A binder that covers a patch of greasy side chains must also accommodate the polar groups and exposed backbone among them, which lose their water as the surfaces meet. That is the problem posed by this site on a ferrous iron transporter FeoA-like domain-containing protein from Erysipelotrichaceae. The binder is a nanobody, numbered sequentially along its chain. All structures and binding effects described here come from computation, not measurement.

Target sequence: MPLTLADVGKAYTIVRITGKDEVRTHLRNLGFVENGIVSIVSSINGNLIVEVKDCRMAMNESLARRIMV

Starting nanobody: QVQLVESGGGSVQAGGSLRLSCAASGNTSKIATMGWFRQGPGKEREGVASINRANGYTYYTDSVKGRFTISQDNAKNTIYLQMNSLKPEDTAMYFCAGSRMIVLSADLEEAYDYWGRGTQVTVSS

The nanobody's CDR2 loop meets a target helix at H26, while its CDR3 loop pairs with the target strand at A58. Mutations are always in the binder, and each mutant is built on and compared with the best design so far.

## Mutant 1: position 108

The first mutation is L to I at position 108, where leucine rests against target N47, A58, M59 and N60. The mutant ranks about the same and is not kept. Isoleucine keeps those partners, so the placement of the branch seems to matter little.

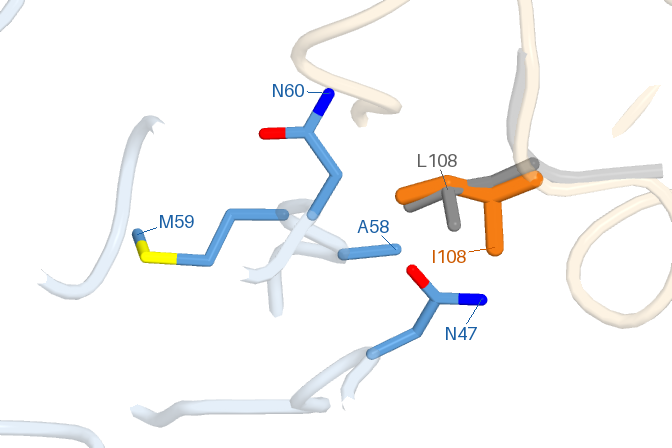
L to I at position 108 beside target N47, A58, M59 and N60, with the old side chain gray, the new one orange and the target blue. Here and below, any dashes link polar atoms that lie close in one sampled model; the description keeps to bonds found in a majority of the models.

## Mutant 2: position 108

The same leucine changes again, L to F at position 108. The computed effect is neutral, and leucine stays. The ring gives up target N60 but reaches I44, L48 and I49, perhaps an even exchange.

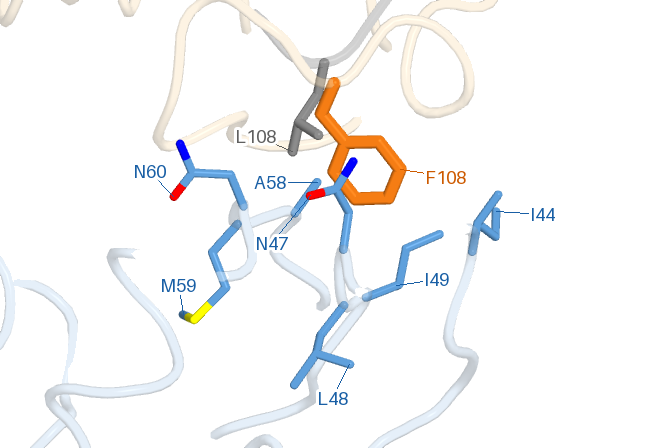
L to F at position 108, with target I44, N47, I49 and A58.

## Mutant 3: positions 57, 103, 104 and 107

This mutant combines Y to W at position 57, V to I at 103, L to A at 104 and D to S at 107. Y57 lies against target H26, V103 grazes A58, and D107 grazes N60. L104 sits among target L30, M57, M59 and L63, with its backbone hydrogen-bonded to A58.

The combination ranks far worse and is dropped. W57 retains H26, I103 presses on A58, and S107 has no lasting partner. A104 keeps only the backbone bond, so an emptied hydrophobic pocket is a plausible, though not isolated, cause.

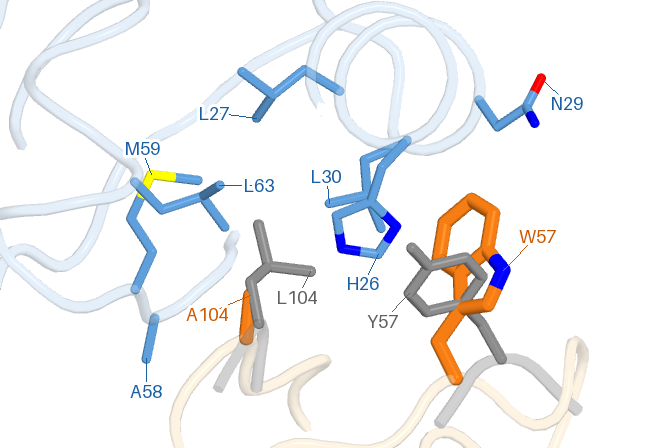
L to A at position 104 and Y to W at 57, with target H26, L30, M59 and L63.

## Mutant 4: positions 57 and 104

Y to S at position 57 replaces the ring against target H26, and L to F at 104 replaces the leucine in the L30 pocket. Predicted binding is much weaker, and neither is kept. S57 leaves the target, while F104 trades L30 for H26 and L27. Binder N55 takes over from Y59 in hydrogen bonding to H26. Either the missing ring or a crowded pocket could be responsible.

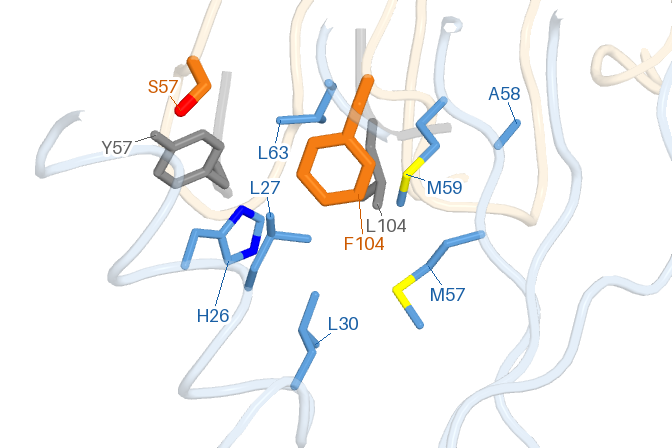
L to F at position 104 and Y to S at 57, with target H26, L27 and L30.

## Mutant 5: position 57

Y to L at position 57 alters only the residue lying on target H26. It is computed to be strongly unfavorable, so tyrosine stays. Leucine still touches H26, and the contacts alone do not explain the loss. A flat ring may suit the histidine better than a branched chain.

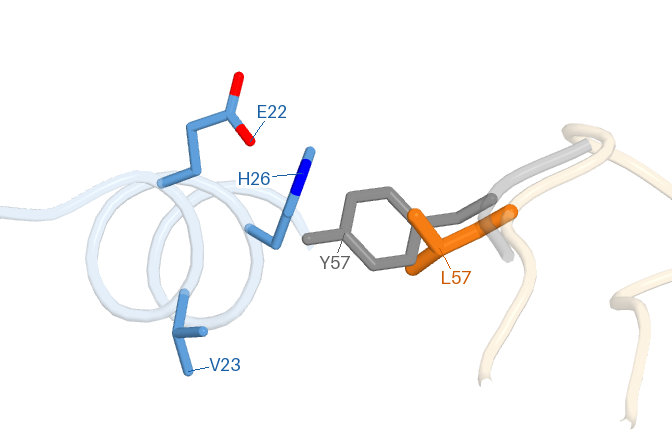
Y to L at position 57, with target E22, V23 and H26.

## Mutant 6: position 55

N to D at position 55 changes a residue that only brushes target H26. The mutant ranks better and becomes the best design so far. D55 hydrogen bonds to H26, and binder Y57 gains a hydrogen bond to the backbone of target V23. A carboxylate is probably a better acceptor for the histidine's NH than the amide was.

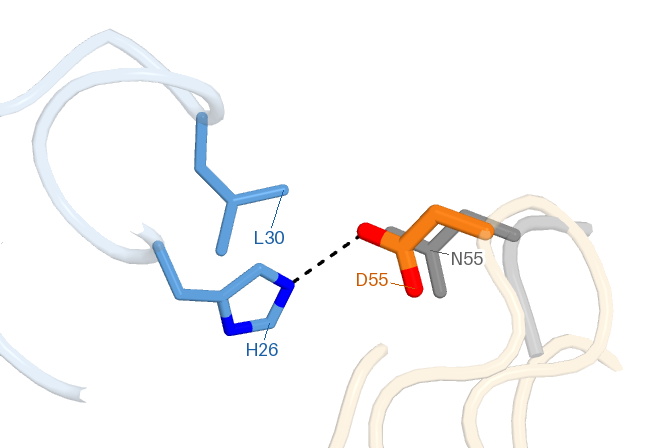
N to D at position 55, with target H26 and L30.

## Mutant 7: positions 57, 59, 102 and 104

The mutations are Y to N at position 57, Y to D at 59, I to F at 102 and L to R at 104. Y57 engages target V23 and H26, which Y59 now only skims. I102 touches target C55 and M57 and pairs with the A58 backbone, while L104 fills its pocket.

The mutant is far inferior by the score and is discarded. No reliable binding arrangement emerges, so its contacts are unknown. Burying arginine among hydrophobic residues is one likely difficulty.

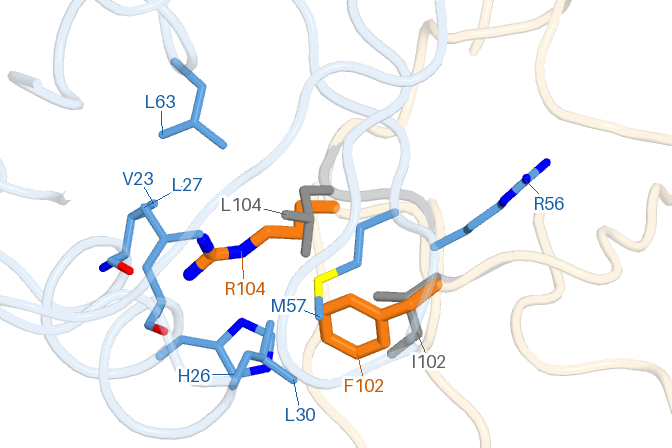
L to R at position 104 and I to F at 102, overlaid on the earlier pose near target L30, M57 and L63.

## Mutant 8: position 57

Y to L at position 57 returns, now with D55 present and the tyrosine engaging target V23 and H26. It ranks far worse, and tyrosine remains. Leucine keeps H26 but loses the bond to V23. Mutant 5 suffered without having that bond to lose, which points toward the ring itself.

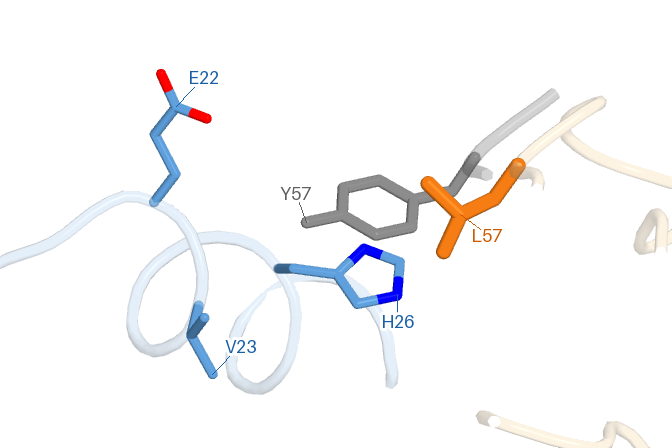
Y to L at position 57 in the D55 design, with target E22, V23 and H26.

## Mutant 9: positions 57, 101, 104 and 108

Y to T at position 57 accompanies M to Y at 101, L to E at 104 and L to R at 108. The old residues touch, respectively, target V23 and H26; I49 and R56; the L30 pocket; and N47 and A58 through N60. The set is computed to be highly unfavorable and is abandoned. The complex cannot be placed with confidence, possibly because charges replace both leucines.

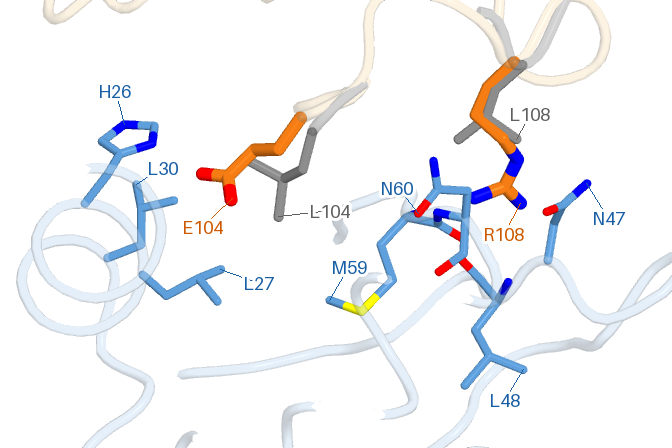
L to E at position 104 and L to R at 108, overlaid on the earlier pose near target L30, N47 and M59.

## Mutant 10: positions 57 and 108

Y to R at position 57 changes the partner of target V23 and H26, and L to T at 108 changes the cover over N47 and A58 through N60. The pair is predicted to bind much more weakly and is not retained. R57 hydrogen bonds to H26, but binder D55 no longer does, and T108 holds only N47. New CDR3 contacts with target A58 and N60 apparently cannot compensate.

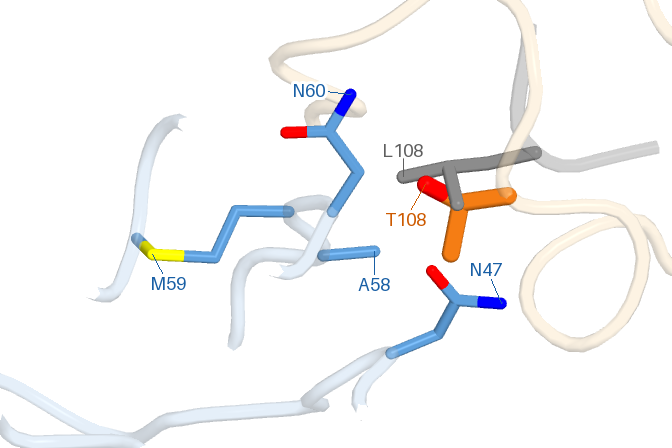
L to T at position 108, with target N47, A58, M59 and N60.

## Mutant 11: positions 57 and 111

Y to F at position 57 removes the hydroxyl from the ring that engages target V23 and H26. A to V at 111 enlarges a residue just within reach of target A58. This mutant is superior by the score, and both mutations are carried forward. F57 spreads across E22, V23 and H26, and V111 settles on A58. The hydroxyl appears dispensable, although either mutation could supply the gain.

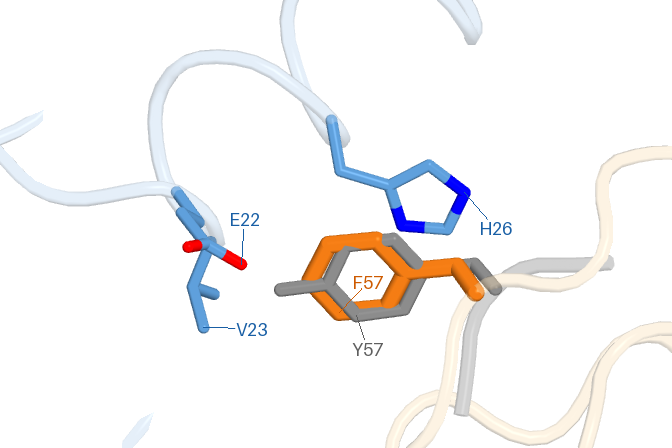
Y to F at position 57, with target E22, V23 and H26.

## Mutant 12: position 104

L to M at position 104 alters the residue among target L30, M57, M59 and L63. The mutant ranks worse, so leucine stays. Methionine keeps the backbone bond but exchanges L30 and L63 for L27 and F32. Its flexible, unbranched chain may fit less snugly.

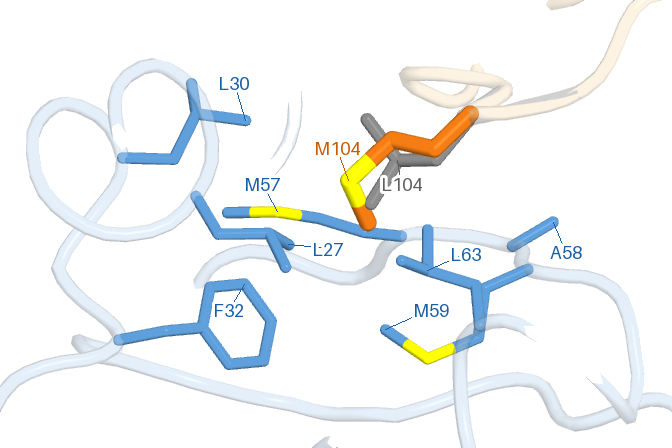
L to M at position 104, with target L27, L30, F32 and L63.

## Mutant 13: position 103

V to I at position 103 lengthens a side chain that grazes target A58. Predicted binding is essentially unchanged, and valine is retained. Isoleucine also only grazes A58, so the added carbon seems to find little to cover.

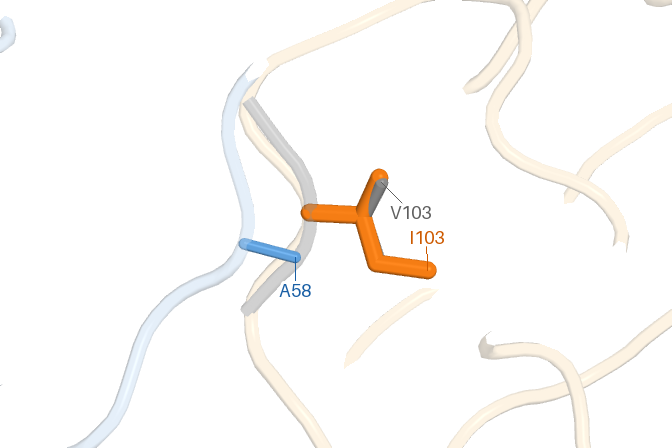
V to I at position 103, with target A58.

## Mutant 14: positions 52, 54, 105 and 108

This mutant carries N to L at position 52, A to F at 54, S to G at 105 and L to I at 108. N52 skims target H26, A54 has no regular partner, S105 skims N60, and L108 covers N47 and A58 through N60.

It is predicted to bind more tightly, and all four are adopted. F54 reaches target L30, L52 and G105 remain marginal, and I108 keeps leucine's partners. Binder L104 shifts from target L63 to F32, while binder Y59 takes up L63. The added hydrophobic cover at 54 is a reasonable explanation, but it is not tested alone.

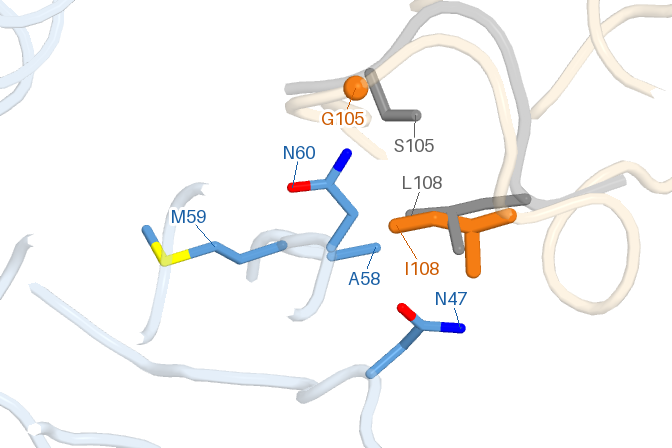
L to I at position 108 and S to G at 105, with target N47, A58, M59 and N60.

## Mutant 15: positions 55 and 104

D to I at position 55 replaces the hydrogen-bond partner of target H26. L to Y at 104 replaces the leucine now among target L30, F32, M57 and M59. The pair is computed to be unfavorable and is set aside. I55 merely leans on H26, while Y104 hydrogen bonds to it and leaves L30 and F32. Binder F54 also loses L30, suggesting disturbed packing.

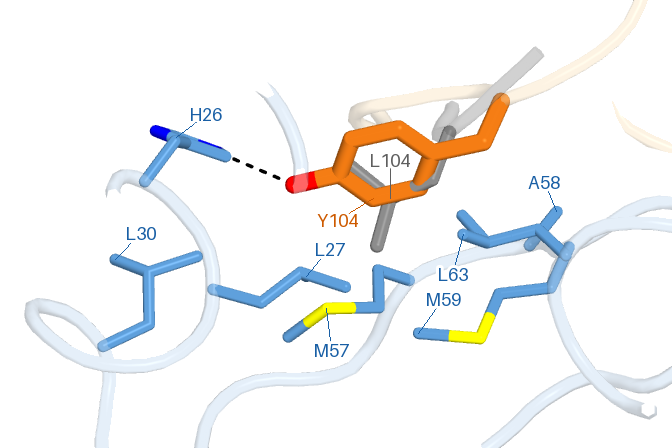
L to Y at position 104, with target H26, L27, L30 and M57.

## Mutant 16: positions 57 and 108

F to S at position 57 changes the residue on target E22, V23 and H26, and I to T at 108 the one on N47 and A58 through N60. The result ranks far worse and is rejected. S57 hardly reaches H26, and binder D55 loses its bond there. T108 keeps only N47, with a new hydrogen bond that probably cannot repay the lost nonpolar contact.

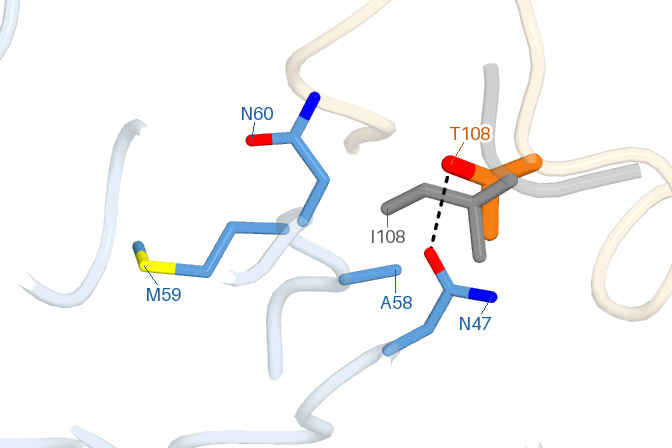
I to T at position 108, with target N47, A58, M59 and N60.

## Mutant 17: positions 57, 99, 102 and 107

F to D at position 57 joins S to A at 99, I to L at 102 and D to N at 107. F57 covers the target helix, and S99 has no stable contact. I102 meets target M57 and the A58 backbone, and D107 hydrogen bonds to N60.

Much weaker binding is predicted, and none is kept. A99 and L102 behave like their predecessors, but N107 loses N60, and D57 bonds to H26 while giving up E22 and V23. Those losses are the likelier causes.

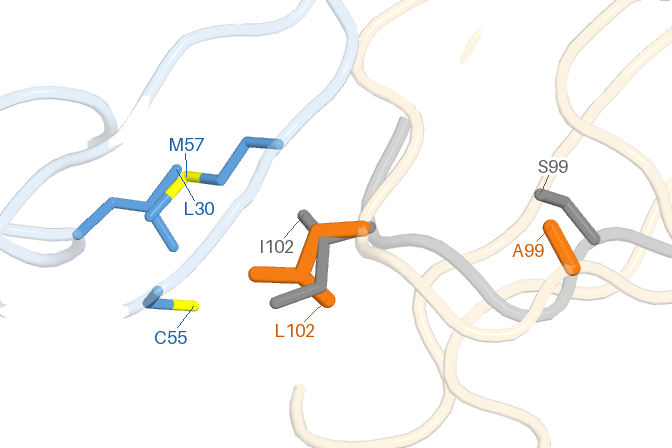
I to L at position 102 and S to A at 99, with target L30, C55 and M57.

## Mutant 18: positions 59, 103, 105 and 108

The mutations are Y to L at position 59, V to L at 103, G to F at 105 and I to S at 108. Y59 touches target L63, V103 touches A58, G105 skims N60 and L63, and I108 covers N47 and A58 through N60.

The mutant is markedly inferior by the score and is not adopted. F105 gains packing on V23, N60 and L63, but L59 detaches, L103 and S108 scarcely touch the target, and binder L104 loses its backbone bond to N60. These losses presumably outweigh the new ring.

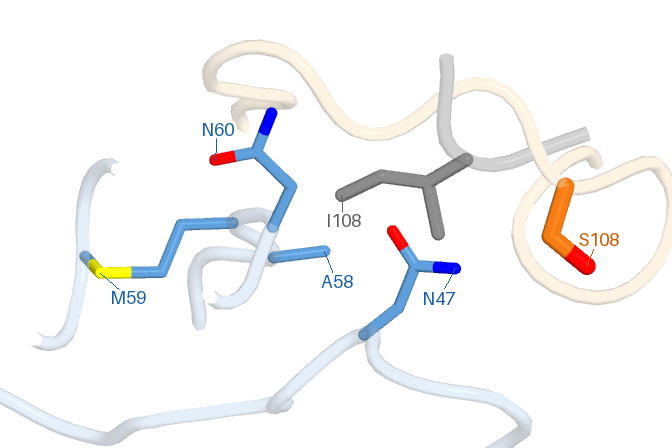
I to S at position 108, with target N47, A58, M59 and N60.

## What the target asks of a binder

The best design overall is mutant 14, which ranks far better than the start and has a confidently modelled interface. It carries L52, F54, D55, F57, G105, I108 and V111.

Final nanobody: QVQLVESGGGSVQAGGSLRLSCAASGNTSKIATMGWFRQGPGKEREGVASILRFDGFTYYTDSVKGRFTISQDNAKNTIYLQMNSLKPEDTAMYFCAGSRMIVLGADIEEVYDYWGRGTQVTVSS

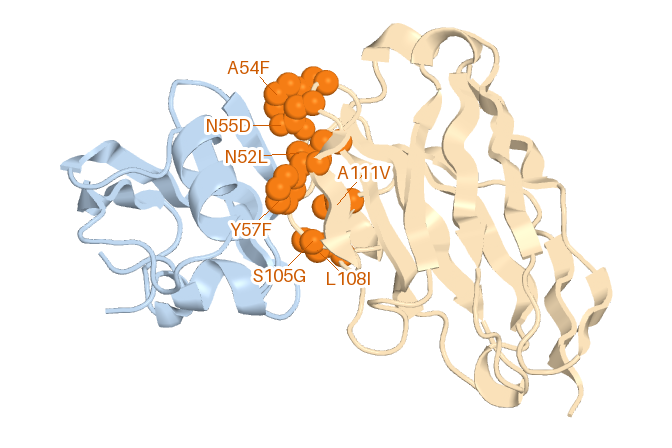
The final complex, with the target pale blue, the binder pale orange and side chains that differ from the start as orange spheres.

Along the target strand, the predictions favor a CDR3 whose backbone pairs with A58 through binder I102 and L104, and with N60 through L104. Leucine is the preferred side chain at 104, in the pocket formed by target L30, F32, M57 and M59. Position 108 accepts leucine, isoleucine or phenylalanine, and 103 accepts valine or isoleucine. Binder M101 and V111 extend the nonpolar cover, while D107 and E110 hydrogen bond to target N60 and N45.

Along the helix, they favor aspartate at binder position 55 to bond with target H26, and phenylalanine or tyrosine at 57 to lie against it. Binder F54 and Y59 cover target L30 and L63, though their separate contributions are unknown.

The predictions disfavor leucine at 57 and methionine at 104. Every mutant with a non-aromatic residue at 57, a replacement at 104, or a polar or charged residue at 108 ranks worse, so these are best avoided, although most were tested only in combination.